# A nanobody against Erythrobacter glutathione peroxidase

Our target is glutathione peroxidase from Erythrobacter, possibly a single domain of it: MSDEKSNDVPPDHLSVNPRSPAFDAEVLQRGVGIRFKDRVRTDIEEYSISEGWVRVQAGKTVDRKGQPLTIKLTGPVEAWYEDLGDNPPVAKKE

Our starting nanobody, numbered sequentially along its chain, is: EVQLVESGGGLVQAGESLRLSCAASGSISSIAMWGWYRQPPGKQREGVAAIWMDGSTTYAESVKGRFAISKANAKNTVYLQMNSLRPEDTAVYYCKVASIGYSYWGQGTQVTVSS

Predicted starting complex, target first:
Amino acid sequence: MSDEKSNDVPPDHLSVNPRSPAFDAEVLQRGVGIRFKDRVRTDIEEYSISEGWVRVQAGKTVDRKGQPLTIKLTGPVEAWYEDLGDNPPVAKKE
Amino acid sequence: EVQLVESGGGLVQAGESLRLSCAASGSISSIAMWGWYRQPPGKQREGVAAIWMDGSTTYAESVKGRFAISKANAKNTVYLQMNSLRPEDTAVYYCKVASIGYSYWGQGTQVTVSS
């Protein structure tokens, strides 16, 4: 088995939407930290590390069904698991 | 920032029921998961139940059929109904909310089940 710390990083693509193919309940239950453009973010609904983007809520704007609208922001994405304590391995584009 | 306040814990006899509540305040957009966890004496914290954005639920095998998680969206509150309690359910119970980029834990509420 691989070394759990060096290989224990979140997936490249992840979404909070259960209907998305990128939804992963086990990953979300562990807790995923995100840094986007060198700032830690807490408003991410979806990300792709390899493609370099995140989706965030567009303030308090809602669609016709009352659901928050999201926008896609491009930039560098880094992700780590929050259950690994200090200095977890970080997934990022190389 | 999200703040979580658990309530409803206490001392009960085996076979009795308790209902835990967890109220969230602050900015609570984009929550993917509301969960209950517990830490029995001398053991690691373990997952108990979760409810997801779409209303689907998951349960630990040891509590299936006895515990039920539910959510009141208008109150930003999640509940854990605990029926047929056993001494093995004795633990500090924690509420957690999580999404991509954050997770927040409550302070915990003690549940003690005496035989």
């Amino acid at each position: 088995m691989s070394d759990e710390k060096s290989n224990d990083v979140p997936p490249d693509h992840l979404s909070v939407n259960p209907r998305s193919p990128a939804f992963d309940a086990e990953v979300l239950q562990r807790g995923v930290g995100i840094r986007f453009k060198d700032r830690v973010r807490t408003d991410i609904e979806e990300y792709s590390i390899s493609e370099g983007w995140v989706r965030v809520q567009a303030g308090k704007t809602v669609d016709r069904k009352g659901q928050p609208l999201t926008i896609k922001l491009t930039g560098p994405v880094e992700a780590w698991y929050e259950d690994l304590g200090d200095n977890p391995p970080v997934a990022k584009k190389e | 920032e999200v703040q979580l306040v658990e309530s409803g814990g206490g001392l009960v006899q085996a076979g009795e029921s308790l209902r835990l509540s967890c109220a969230a305040s602050g900015s609570i957009s984009s929550i993917a998961m509301w969960g209950w966890y517990r830490q029995p004496p001398g053991k690691q914290r373990e997952g108990v139940a979760a409810i997801w954005m779409d209303g689907s639920t998951t349960y630990a095998e040891s509590v299936k059929g006895r515990f039920a998680i539910s959510k009141a969206n208008a109150k930003n509150t999640v509940y854990l109904q605990m029926n047929s309690l056993r001494p093995e359910d004795t633990a500090v119970y924690y509420c957690k909310v999580a999404s991509i980029g954050y997770s927040y834990w409550g302070q915990g509420t003690q549940v003690t089940v005496s035989s």

Every structure, and every gain, loss or tie in binding, is a computed estimate rather than a measurement.

## The CDR1 and CDR3 loops

We begin with three substitutions in the binder: Ser30 to Leu in CDR1, and Ser99 to Arg and Ile100 to Val in CDR3. Ser30 hydrogen-bonds to the target's Glu45, Ser99 only grazes the surface, and Ile100 nestles among the target's Leu14, Ser15, Val16, Leu28, Ile34, Ile44 and Tyr47. This variant's predicted engagement fades sharply, and no reliable pose emerges. Valine may underfill that hydrophobic pocket, but we cannot separate the three effects.

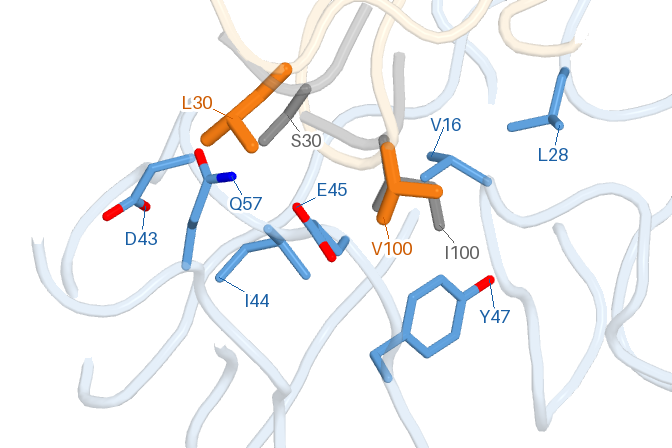
Ile100 to Val and Ser30 to Leu near target Val16, Leu28 and Glu45, with old side chains gray, new ones orange and target residues blue. Throughout, dashed lines are the polar contacts of just the one model drawn; the description keeps to bonds found in a majority of the models.

Round two pairs Ser30 to His with Ala32 to Trp, whose alanine rests against the target's Val16. The model expects binding to fall and cannot place the nanobody with confidence. Perhaps a large indole does not fit where a methyl group sat.

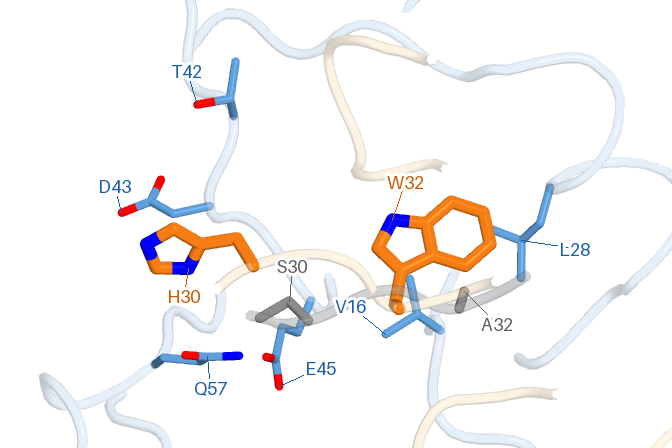
Ser30 to His and Ala32 to Trp, with target Val16, Leu28 and Glu45.

Round three combines Ser30 to Lys, Gly101 to Glu and Ser103 to Thr. The binder's Gly101 makes a backbone-to-backbone hydrogen bond with the target's Val32, while Ser103 brushes Glu82. Introduce these and you get a steep predicted decline, with no dependable pose. A glutamate could disturb that close backbone pairing, though it is only one suspect.

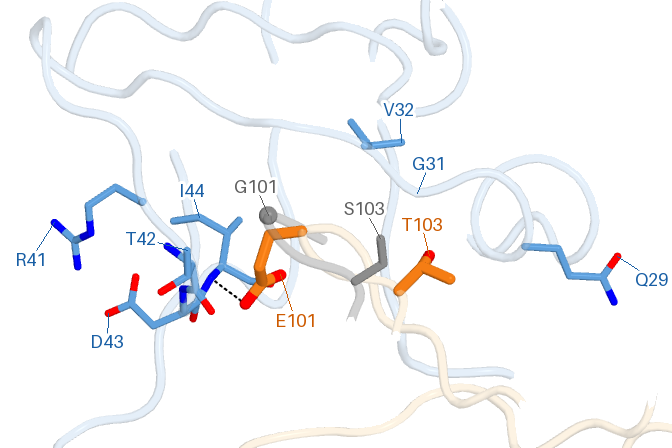
Gly101 to Glu and Ser103 to Thr, with target Val32, Arg41 and Thr42.

Round four makes just Gly101 to Asn, at that same backbone contact. Predicted affinity drops below that of the parent sequence, our best design so far and still the starting one. The pose is again uncertain. Glycine takes little room and allows unusual backbone angles, and either property may matter here.

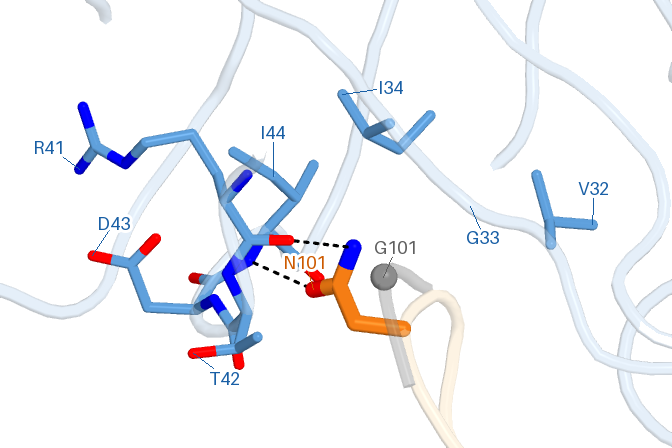
Gly101 to Asn, with target Val32, Gly33 and Ile34.

## The face against the target's helix

Round five brings Met33 to Phe in CDR1 and Trp52 to Phe in CDR2. The binder's Met33 leans on the target's Gln29, and Trp52 covers Phe23 and the helical residues Ala25, Leu28 and Gln29. Engagement likely intensifies a great deal in the model, and this becomes the parent sequence.

Phe33 still meets Gln29, while Phe52 lies on Ala25 and Gln29. The contacts actually shrink, so they do not explain the gain. Two medium-sized rings may fit the helix better, but the credit belongs to the pair.

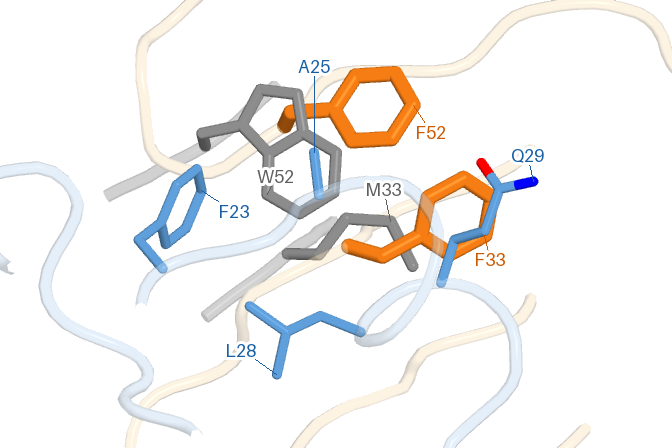
Trp52 to Phe and Met33 to Phe, with target Phe23, Ala25, Leu28 and Gln29.

## Around Glu45 and the hydrophobic pocket

Round six tries Ser30 to Asp, Ile100 to Arg and Tyr104 to Phe. The binder's Ser30 now hydrogen-bonds to the target's Glu45 and Gln57, Ile100 fills its pocket, and CDR3's Tyr104 has no lasting contact. The model expects binding to fall a long way and offers no trustworthy pose. Burying arginine among hydrophobic residues is probably costly, and aspartate may also repel Glu45.

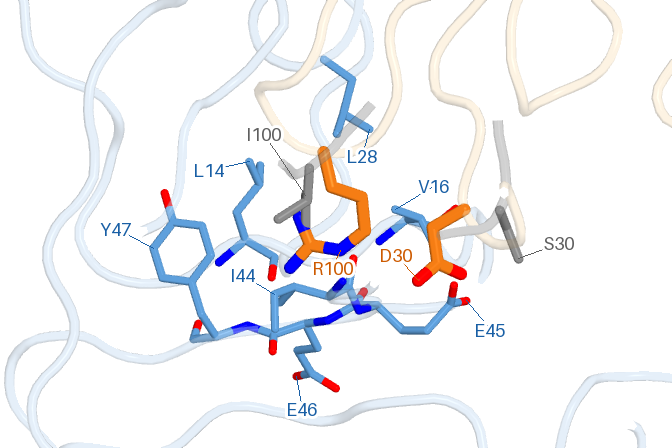
Ile100 to Arg and Ser30 to Asp, laid onto the parent's pose, with target Leu14, Val16, Ile44 and Glu45.

Round seven takes Ser30 to Asn, at the same hydrogen-bonding position, and Ser103 to Gly, at the light touch on the target's Glu82. Make both and you get a decline in predicted binding. Asn30 lies against Glu45 without either hydrogen bond, and Gly103 still only skims Glu82. The lost bonds could matter, but so could a looser CDR3.

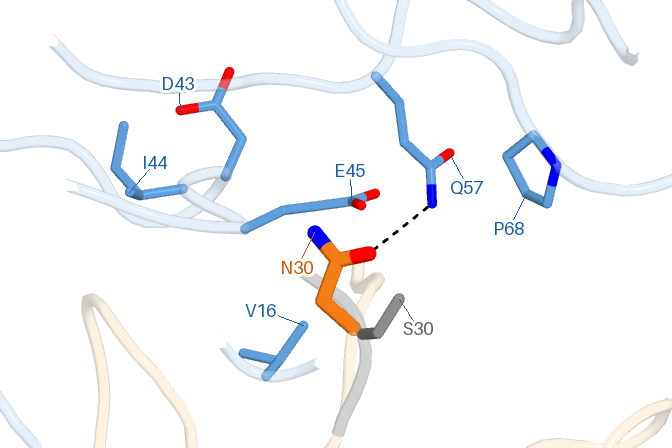
Ser30 to Asn, with target Asp43, Glu45 and Gln57.

Round eight is a single substitution in CDR2, Met53 to Arg, where methionine rests on the target's Val16 and Pro18. Computed affinity improves, and we carry Arg53 into the parent sequence.

Arginine keeps both contacts and adds a salt bridge to Glu45. That is the likely benefit: its long stem can pack as methionine does, while its charged tip reaches the acid. Elsewhere, the binder's Ser103 gains a hydrogen bond to Glu82, and its Lys96 loses one to the backbone of Gln29.

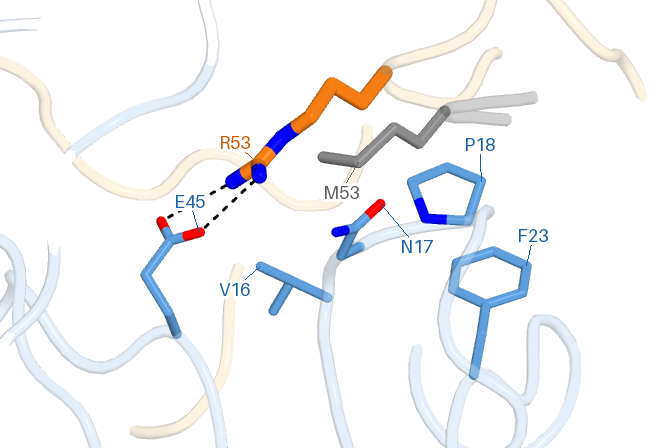
Met53 to Arg, with target Val16, Pro18 and Glu45.

Round nine makes Ser30 to Asn alone. In this parent, the serine hydrogen-bonds to the target's Glu45 and to the backbone of Asp43. Predicted engagement remains about steady, and we keep serine. Asn30 bonds instead to the backbones of Thr42 and Ile44 and touches Asp43 and Gln57, apparently an even trade. That makes Gly103 more suspect in round seven, although the parent differs.

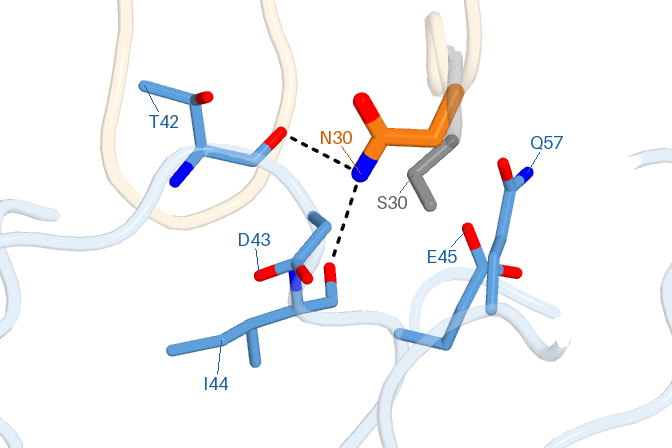
Ser30 to Asn, with target Thr42, Asp43, Ile44 and Gln57.

Round ten combines Ala32 to Ser, Arg53 to Leu and Ser103 to Met. The binder's Ala32 touches the target's Val16 and Leu28, Arg53 holds the salt bridge, and Ser103 bonds to Glu82. Here the model expects binding to fall.

Ser32 keeps only Leu28, Leu53 keeps only Pro18, and Met103 trades its hydrogen bond for packing on Arg30, Glu82 and Asp83. Losing the salt bridge is a plausible cause, consistent with round eight, though all three positions give something up.

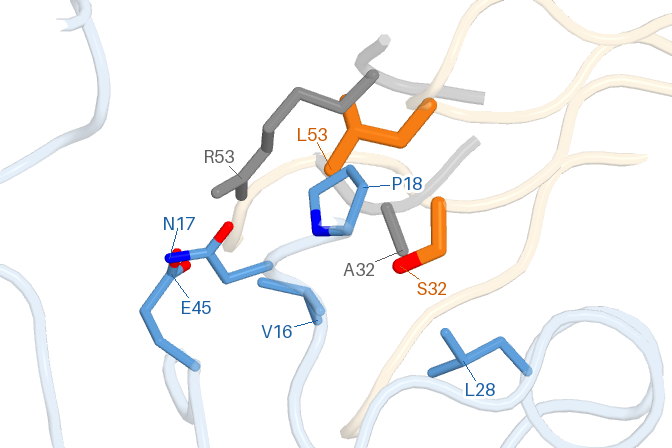
Arg53 to Leu and Ala32 to Ser, with target Val16, Pro18, Leu28 and Glu45.

## The helix face and the rim at Thr42

Round eleven pairs Phe52 to Val with Tyr104 to Leu. The binder's Phe52 now touches the target's Phe23, Ala25 and Gln29, while Tyr104 grazes Thr42. Introduce these and you get essentially no predicted shift, so the parent sequence stands. Val52 lies on Pro18 and Phe23, and Leu104 makes no stable contact. The binder's Tyr37 and Lys96 pick up hydrogen bonds to Gln29, which may offset the lost ring.

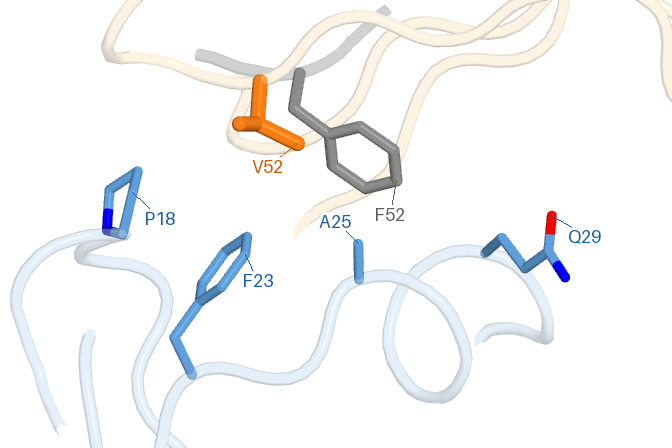
Phe52 to Val, with target Pro18, Phe23, Ala25 and Gln29.

Round twelve brings Ser29 to Asn in CDR1 and Tyr104 to Trp. Both old residues lie by the target's Thr42, the serine bonding to its backbone. Predicted affinity declines from the parent's.

Asn29 bonds to Thr42, touches Asp43 and reaches Gln57 through its own backbone, while Trp104 finds no steady partner. The binder's Ser103 loses its bond to Glu82, which may outweigh those additions.

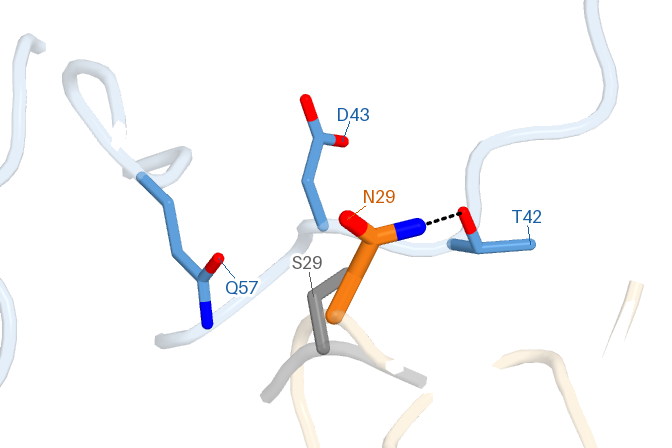
Ser29 to Asn, with target Thr42, Asp43 and Gln57.

Round thirteen changes only Phe52 to Leu, at the ring covering the target's Phe23, Ala25 and Gln29. Modelled engagement fades. Leu52 shifts to Pro18 and Phe23, and the binder's Ala32 and Phe33 both lose Leu28. Yet valine makes much the same shift, alongside Leu104, at no predicted cost, so the contacts do not settle why leucine fares worse.

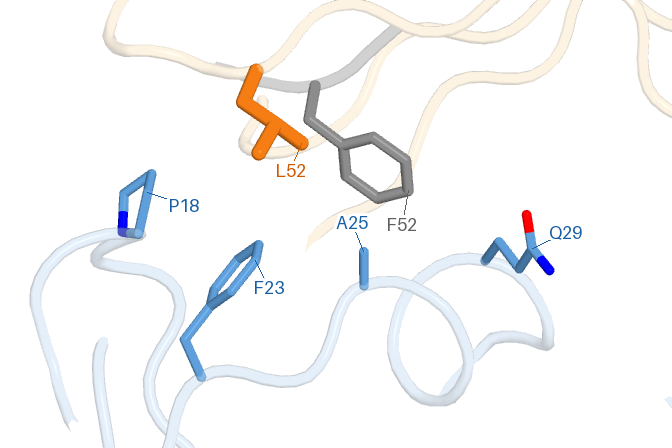
Phe52 to Leu, with target Pro18, Phe23, Ala25 and Gln29.

## The edges of all three loops

Round fourteen combines Ser30 to His, Ser56 to Leu and Tyr102 to Lys. The binder's Ser30 bonds to the target's Asp43 and Glu45, CDR2's Ser56 has no regular partner, and CDR3's Tyr102 rests on Thr42. The model expects binding to rise, and all three enter the parent sequence.

His30 lies on Asp43 without serine's hydrogen bonds, Lys102 keeps Thr42, and Leu56 now covers Pro18 and Phe23. The binder's Tyr37 and Lys96 bond to the backbone of Gln29, as Phe33 and Phe52 let go of that residue. Leucine's new hydrophobic contact is an attractive explanation, but it is not tested alone. Since His30 is tolerated here, Trp32 looks the likelier problem in round two.

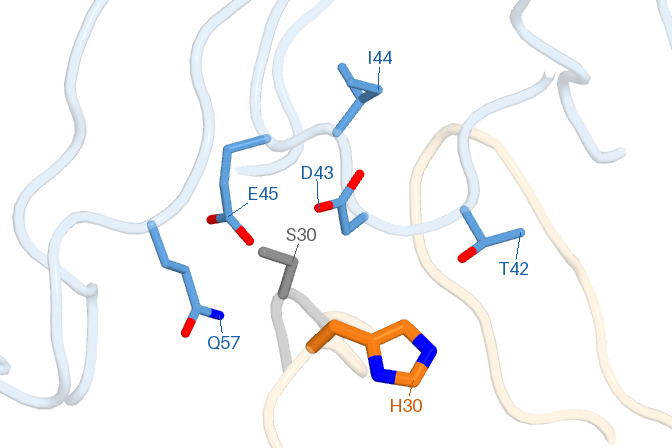
Ser30 to His, with target Asp43, Glu45 and Gln57.

## The CDR3 backbone and its neighbours

Round fifteen makes Gly101 to Ala, adding a methyl group where the binder's backbone pairs with the target's Val32. Add it and you get a decline in predicted binding.

Ala101 keeps that bond and even touches Ile34. However, the binder's Ile100 loses its backbone bond to Ile44, and Ser103 loses its bonds to Glu82. Taken with the asparagine result, this suggests that even a small side chain here unseats the loop.

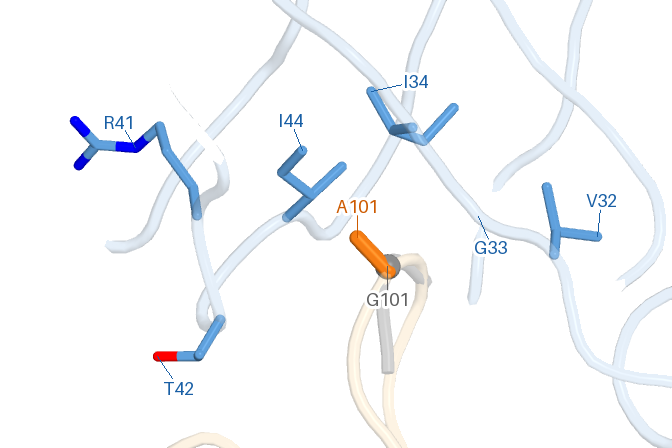
Gly101 to Ala, with target Val32, Ile34 and Ile44.

Round sixteen combines Arg53 to Asn, Ile100 to Gln and Gly101 to Glu. The binder's Arg53 bridges to the target's Glu45 and now touches Gln67 and Pro68, Ile100 occupies the pocket, and Gly101 pairs with Val32. Predicted affinity drops far below the parent's, with no credible pose. Removing the positive charge, making the pocket residue polar and replacing the glycine could each contribute.

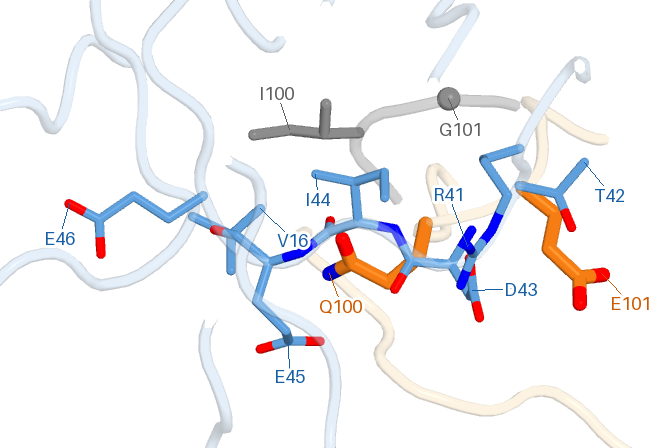
Ile100 to Gln and Gly101 to Glu, laid onto the parent's pose, with target Val16, Ile44 and Glu45.

## What this target wants

The best design comes from round fourteen and carries His30, Phe33, Phe52, Arg53, Leu56 and Lys102. Its modelled interface is confident, and it is predicted to bind far better than the start.

Its sequence is: EVQLVESGGGLVQAGESLRLSCAASGSISHIAFWGWYRQPPGKQREGVAAIFRDGLTTYAESVKGRFAISKANAKNTVYLQMNSLRPEDTAVYYCKVASIGKSYWGQGTQVTVSS

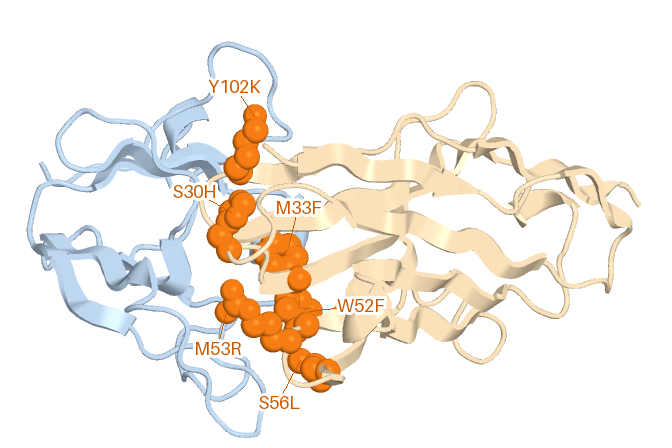
The whole final complex, with the target pale blue, the binder pale orange and side chains that differ from the start as orange spheres.

The predictions favor a CDR3 with Ile100 in the hydrophobic pocket lined by the target's Leu14, Val16, Leu28, Ile34, Ile44 and Tyr47, followed by Gly101 paired with Val32. The glycine has direct support from single substitutions. Every variant replacing the isoleucine fares far worse, but always with other changes present.

They also favor a long, positive side chain at binder position 53, reaching the target's Glu45, and phenylalanines at 33 and 52 against the helix. Leu56 over Pro18 and Phe23 is promising, with its credit shared. Ala32 and Ser103, the latter bonding to Glu82, seem worth keeping, while position 30 can accept serine, asparagine or histidine.

What the predictions discourage is a side chain at 101, leucine at 52 and, less certainly, a smaller, polar or charged residue at 100 or bulk at 32. And as Ala101 shows, a new contact can come at the expense of the hydrogen bonds around it.